# Side-chain changes in an antibody Fv against a short chain dehydrogenase

The target is a short chain dehydrogenase from Gammaproteobacteria, and the sequence used may cover only one domain.

Target sequence: MSVLITGSTDGIGLATAKQLVGQGVDVALHGRNPDKLDAALADVKGVSKGSTVTAFAADLSDLEQVASLAETVLYWTAAAPRGF

Starting Fv: VH: DVQLQESGPSLVKPSQTLSLTCSVTGDSITSGSWSWIRKFPGNRLEYMGYVSYTGLPVYNPSLKSRISITRDTSKNQYYLDLNSVTTEDTATYYCANYMSEYWGQGTLVTVSA VL: DIVLTQSPATLSVTPGNSVSLSCRASQSVFEHLHWYQQKSHESPRLLIKAASTRASGIPSRFSGSGSGTDFTLSINSVETEDFGMYFCQQLSLWPFTFGGGTKLEIK

The site spans a helix running through Pro34 to Leu41, a strand from Thr54 to Ala57, and a second helix running through Glu64 to Tyr75. All structures and outcomes here are a structural model's predictions, and none has been checked by experiment.

Binder residues carry H: for the heavy chain or L: for the light chain, while unprefixed residues belong to the target. Numbering is sequential along each chain. Each mutant is made from, and compared with, the template, meaning the best design so far.

## 1. H:p.Ser33Asp/L:p.Leu91Tyr

H:Ser33 in CDR-H1 hydrogen-bonds to Glu71. L:Leu91 in CDR-L3 rests against Trp76 and bonds to it through the backbone. Flag on this pair: possible large affinity gain. The mutant becomes the template.

L:Tyr91 lies against Thr72, and nearby H:Tyr50 and L:Trp94 pick up contacts with Glu71 and Gln65. H:Asp33 gives up the hydrogen bond and puts a negative charge beside Glu71. Chemistry points to the tyrosine as the helpful change, but this mutant alone cannot separate them.

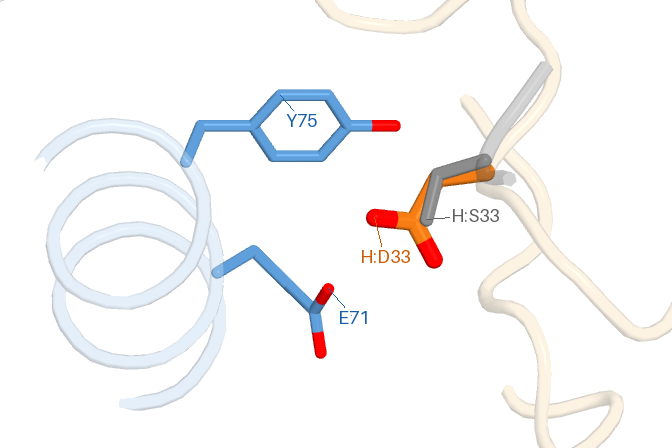
H:p.Ser33Asp near Glu71 and Tyr75, with the old side chain gray, the new one orange and target residues blue. These views use one predicted model apiece and draw its polar contacts as dashes; the text goes by what most predictions agree on, which may be fewer bonds.

## 2. H:p.Tyr98Phe

H:Tyr98 in CDR-H3 hydrogen-bonds to Ser68 and Thr72 and leans on Glu71 and Tyr75. Introduce phenylalanine and the prediction is no real shift in binding. The template stands.

H:Phe98 keeps only the Glu71 contact, while H:Glu101 gains a hydrogen bond to Tyr75. The hydroxyl's bonds seem either to be worth little or to be replaceable.

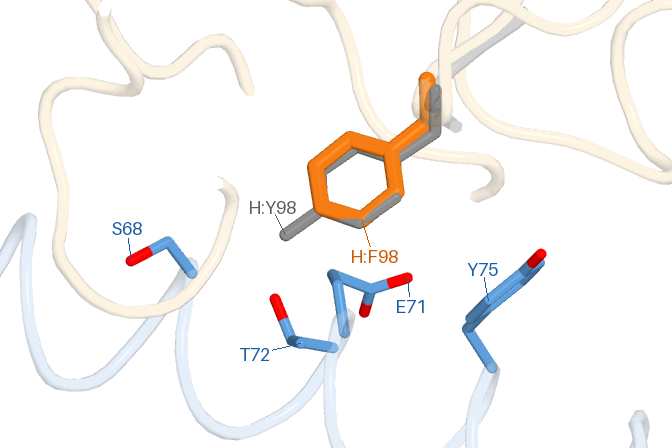
H:p.Tyr98Phe with Ser68, Glu71, Thr72 and Tyr75.

## 3. H:p.Tyr98Ser/L:p.His32Phe

H:Tyr98 sits on the second helix. L:His32 in CDR-L1 works along the strand, bonding to Thr54 and the Ala55 backbone and touching Phe56. Per the model, the pair probably lowers affinity sharply, and it is dropped.

The Fv can no longer be placed reliably, so there are no new contacts to read. Serine removes most of one side chain's bulk, and phenylalanine cannot make histidine's hydrogen bonds. Either could be responsible.

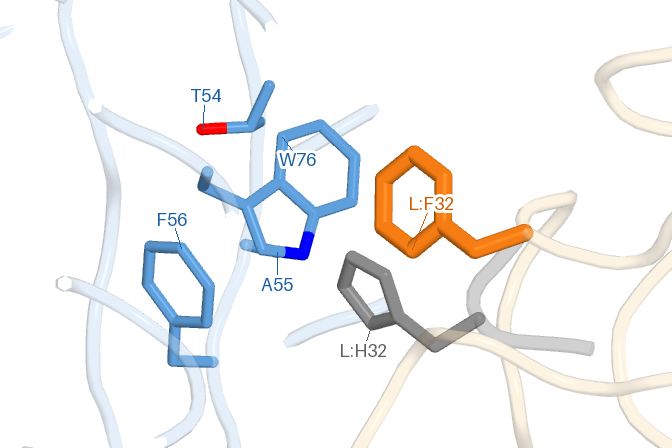
L:p.His32Phe with Thr54, Ala55, Phe56 and Trp76.

## 4. L:p.Leu93Met

L:Leu93 in CDR-L3 contacts Gln65. Flag on methionine here: possible no-op for affinity. Leucine stays.

L:Met93 keeps Gln65 and also reaches Ala57. The added contact may be too small to matter, or offset by the cost of ordering a more flexible chain.

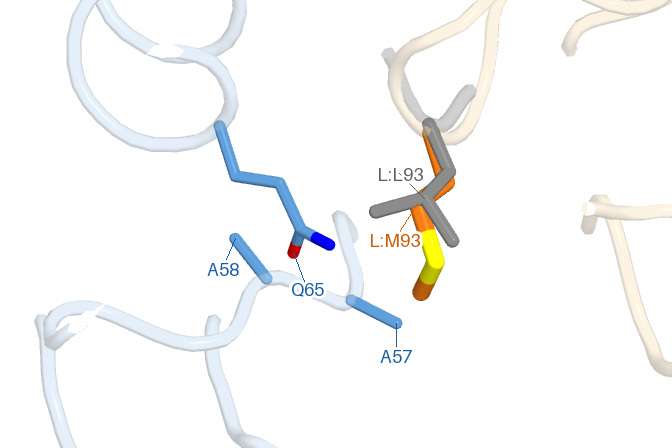
L:p.Leu93Met with Ala57, Ala58 and Gln65.

## 5. H:p.Tyr53His/L:p.Trp94Leu

H:Tyr53 in CDR-H2 rests on Glu71, and L:Trp94 in CDR-L3 spreads across Glu64, Gln65 and Ser68. Introduce both changes and what you get is a steep predicted decline in binding. Neither is kept.

H:His53 only grazes Glu71, and L:Leu94 retains just Ser68. H:Val58 loses Glu64 and H:Tyr98 loses its bonds to Ser68, despite new light-chain contacts farther along at Tyr75. A weaker hold on the Glu64 end of the helix is a plausible cause, though the blame cannot yet be divided.

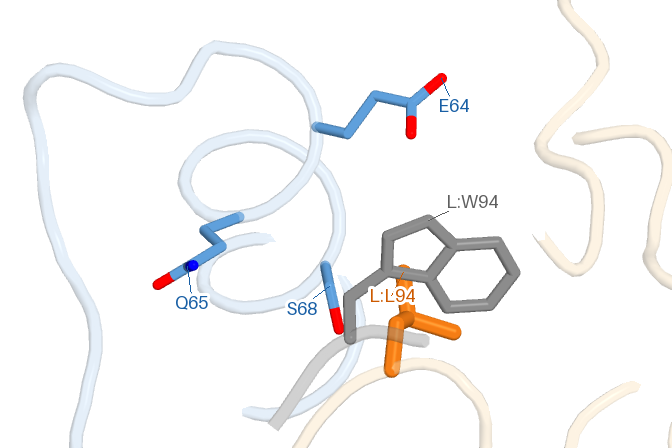
L:p.Trp94Leu with Glu64, Gln65 and Ser68.

## 6. H:p.Asp33Ile/L:p.His32Val

H:Asp33 presses against the similarly charged Glu71, while L:His32 bonds to Thr54 and Ala55 and touches Phe56. The model suggests that this pair probably lowers affinity, so the template is unchanged.

H:Ile33 still meets Glu71, now without the charge conflict. L:Val32 keeps Phe56 but makes no bonds to the strand, and neighboring L:Glu31 loses its bond to Thr54. Those polar losses may outweigh any relief at Glu71, although isoleucine could carry its own cost.

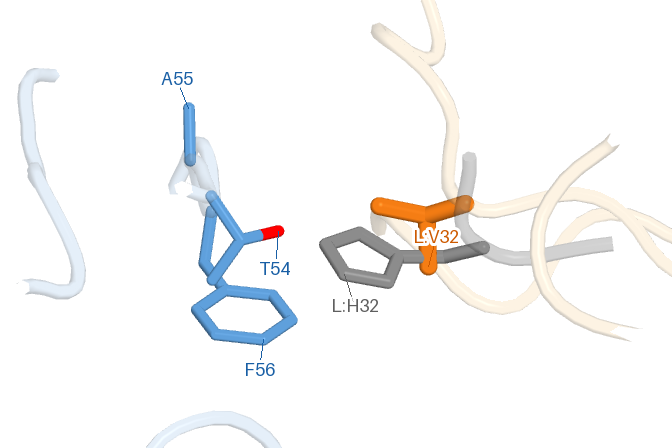
L:p.His32Val with Thr54, Ala55 and Phe56.

## 7. H:p.Tyr59Phe

H:Tyr59 in CDR-H2 makes only glancing contact with Glu64. Flag on this change: affinity possibly unaffected. It is not carried forward.

H:Phe59 is just as peripheral, so the missing hydroxyl presumably has little to do at the interface.

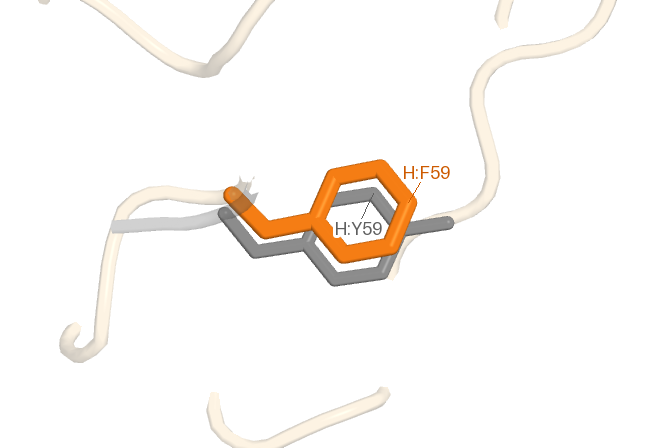
H:p.Tyr59Phe, with no target residue near enough to draw.

## 8. L:p.Trp94Gln

L:Trp94 covers Glu64, Gln65 and Ser68. Put glutamine in its place and the expected result is a large decline in binding. Tryptophan stays.

L:Gln94 merely brushes Ser68, while H:Val58 and L:Leu93 lose Glu64 and Gln65 respectively. The broad indole appears both to cover the helix and to keep its neighbors seated. This single change also makes L:Leu94 the stronger suspect in mutant 5.

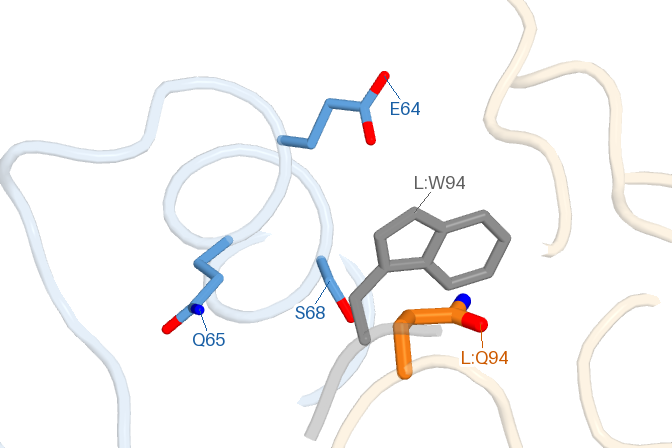
L:p.Trp94Gln with Glu64, Gln65 and Ser68.

## 9. L:p.Phe30Leu/L:p.Tyr91Leu

L:Phe30 in CDR-L1 bridges the first helix and the strand through Leu37, Asp38 and Ala55. L:Tyr91 lies against Thr72. Per the model, these two leucines probably lower affinity substantially, and both are discarded.

L:Leu30 holds only Ala55, and L:Leu91 hardly reaches Thr72. L:Glu31 and L:His32 lose their bonds to Thr54, and new contacts with Trp76 do not compensate. Leucine seems too small to replace a ring at one or both positions.

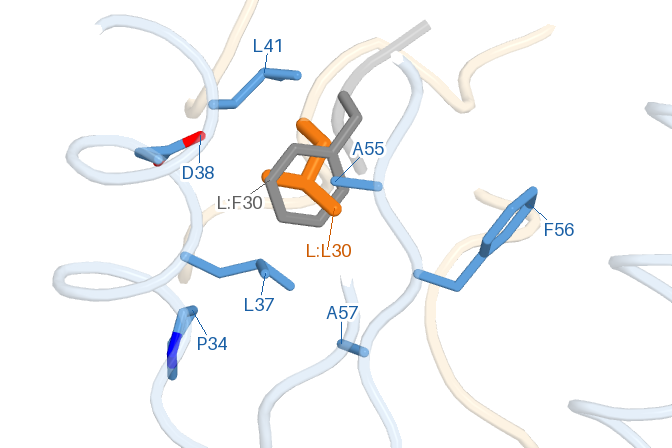
L:p.Phe30Leu with Pro34, Leu37, Asp38, Leu41, Ala55, Phe56 and Ala57.

## 10. H:p.Asp33Ser

H:Asp33 holds its carboxylate close to that of Glu71. Flag on the return to serine: possible affinity gain. This mutant is the new template.

H:Ser33 hydrogen-bonds to Glu71, while H:Tyr53 gains Leu74 and H:Tyr98 settles against Thr72. Trading repulsion for a small donor is the likely explanation. The template now differs from the start only by L:p.Leu91Tyr, so that change accounts for the predicted gain in mutant 1.

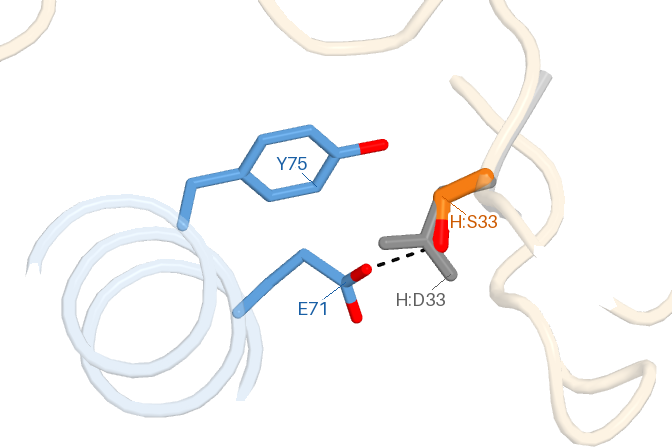
H:p.Asp33Ser with Glu71 and Tyr75.

## 11. L:p.Ser28Arg/L:p.Phe96Tyr

L:Ser28 in CDR-L1 hydrogen-bonds to Asp38, and L:Phe96 in CDR-L3 skims Ser68 and Thr72. Introduce the pair and what you get is a modelled decline in binding. The template stands.

Locally both look attractive: L:Arg28 forms a salt bridge with Asp38, and L:Tyr96 contacts Ser68 and bonds to Thr72. However, H:Tyr98 loses a bond to Ser68 and its packing against Thr72, and H:Ser33 sits less snugly on Glu71. The new hydroxyl may crowd the heavy chain, but neither change is tested alone.

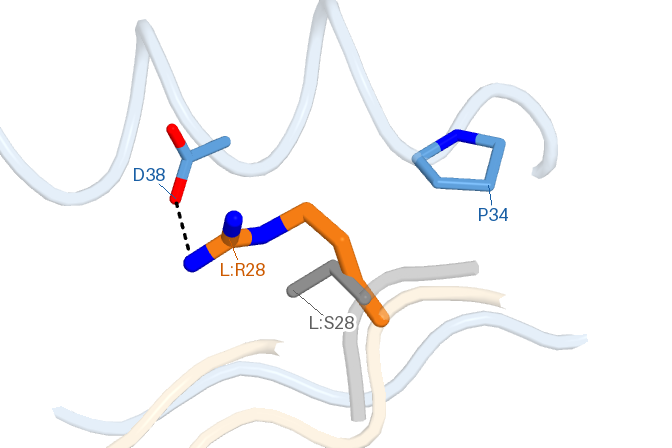
L:p.Ser28Arg with Pro34 and Asp38.

## 12. H:p.Tyr53Ser/H:p.Tyr98Leu

H:Tyr53 touches Glu71 and Leu74. H:Tyr98 bonds to Ser68 and Thr72 and lies along Glu71, Thr72 and Tyr75. According to the model, the pair probably leaves affinity about where it was. It is not adopted.

H:Ser53 has no consistent partner, and H:Leu98 keeps only Glu71. L:Tyr91 moves from Thr72 to Tyr75, which L:His34 also engages, perhaps making up the difference. Neither heavy-chain tyrosine appears indispensable.

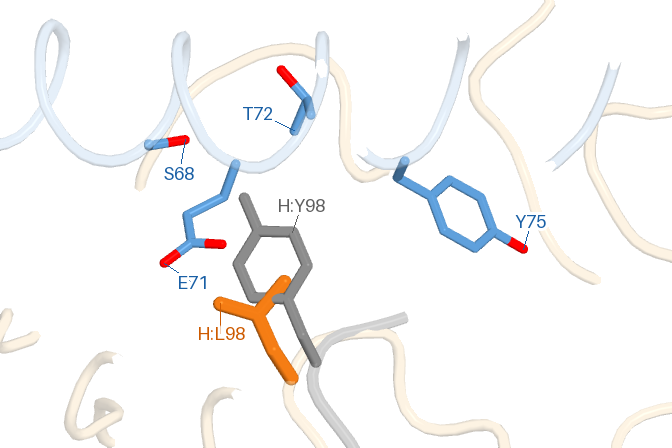
H:p.Tyr98Leu with Ser68, Glu71, Thr72 and Tyr75.

## 13. H:p.Val58Thr

H:Val58 in CDR-H2 rests against Glu64. Flag on threonine here: possibly no effect on affinity. The template keeps valine.

H:Thr58 makes the same contact. The two side chains have nearly the same shape, which seems to matter more here than polarity.

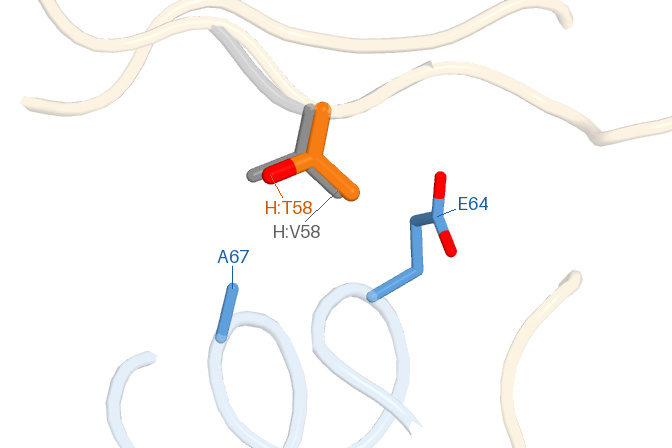
H:p.Val58Thr with Glu64 and Ala67.

## 14. H:p.Ser33Val/L:p.Ser28Thr

H:Ser33 hydrogen-bonds to Glu71, and L:Ser28 to Asp38. Introduce these changes and the forecast is a severe decline in binding. Both are dropped.

The Fv docks differently. H:Val33 lands on Tyr75 and Ala78, L:Thr28 scarcely meets Pro34 and Asp38, and H:Tyr53 and H:Val58 lose their hold on the second helix. Valine cannot bond to Glu71, which may free the Fv to slide, but the threonine could also contribute.

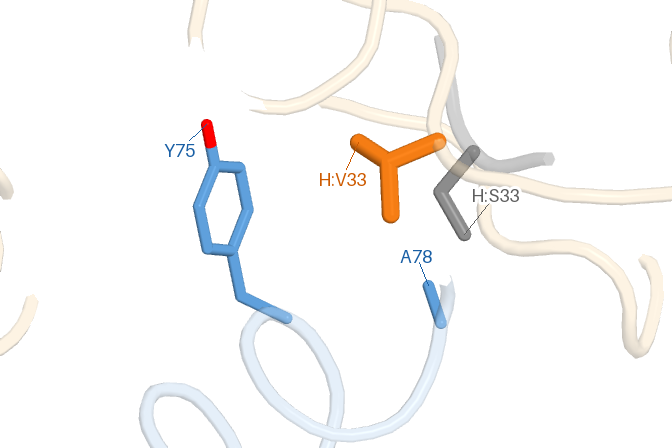
H:p.Ser33Val with Tyr75 and Ala78, the old binder overlaid on the new pose.

## 15. H:p.Val58Thr/L:p.Ser28Leu

H:Val58 contacts Glu64, and L:Ser28 bonds to Asp38. Per the model, the pair probably boosts affinity, and it becomes the template.

H:Thr58 keeps Glu64. L:Leu28 exchanges the hydrogen bond for packing against Pro34 and Asp38, and L:Phe30 now reaches Leu41, though L:His32 packs less closely against Thr54. Since H:p.Val58Thr alone is neutral in mutant 13, the leucine is the likely source, apparently by extending nonpolar cover over the first helix.

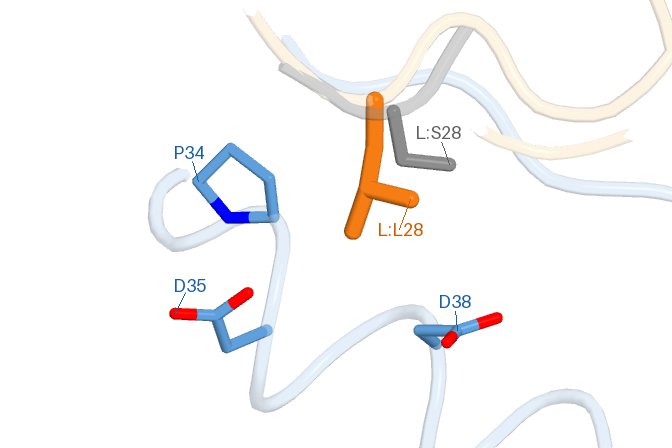
L:p.Ser28Leu with Pro34, Asp35 and Asp38.

## The resulting design

Mutant 15 is the best overall, differing from the start by H:p.Val58Thr/L:p.Ser28Leu/L:p.Leu91Tyr. It is predicted to bind far better than the starting Fv, and its interface is modelled with confidence.

Final Fv: VH: DVQLQESGPSLVKPSQTLSLTCSVTGDSITSGSWSWIRKFPGNRLEYMGYVSYTGLPTYNPSLKSRISITRDTSKNQYYLDLNSVTTEDTATYYCANYMSEYWGQGTLVTVSA VL: DIVLTQSPATLSVTPGNSVSLSCRASQLVFEHLHWYQQKSHESPRLLIKAASTRASGIPSRFSGSGSGTDFTLSINSVETEDFGMYFCQQYSLWPFTFGGGTKLEIK

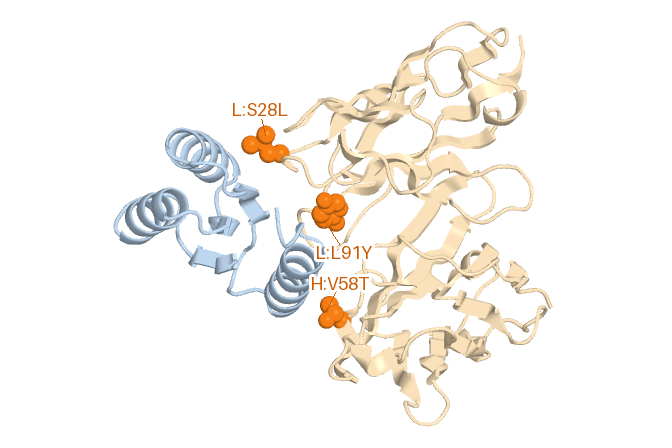
The whole final complex, with the target pale blue, the binder pale orange and side chains that differ from the start as orange spheres.

## What this target wants

On the second helix, the predictions favor large light-chain aromatics, with L:Trp94 across Glu64, Gln65 and Ser68 and L:Tyr91 against Thr72. They also favor a small hydrogen-bond donor, H:Ser33, facing Glu71. On the first helix, the preference is for nonpolar cover from L:Leu28 and probably L:Phe30. The strand appears to suit hydrogen bonding from L:His32, although the evidence for L:Phe30 and L:His32 comes only from paired changes.

The predictions argue against an acid beside Glu71 and against shrinking L:Trp94. Less directly, they discourage nonpolar replacements for H:Ser33 or L:His32. H:Tyr53, H:Val58, H:Tyr59, H:Tyr98 and L:Leu93 each tolerate some substitution without a predicted gain. An added salt bridge or hydrogen bond is no guarantee of improvement, especially when neighboring residues lose their contacts.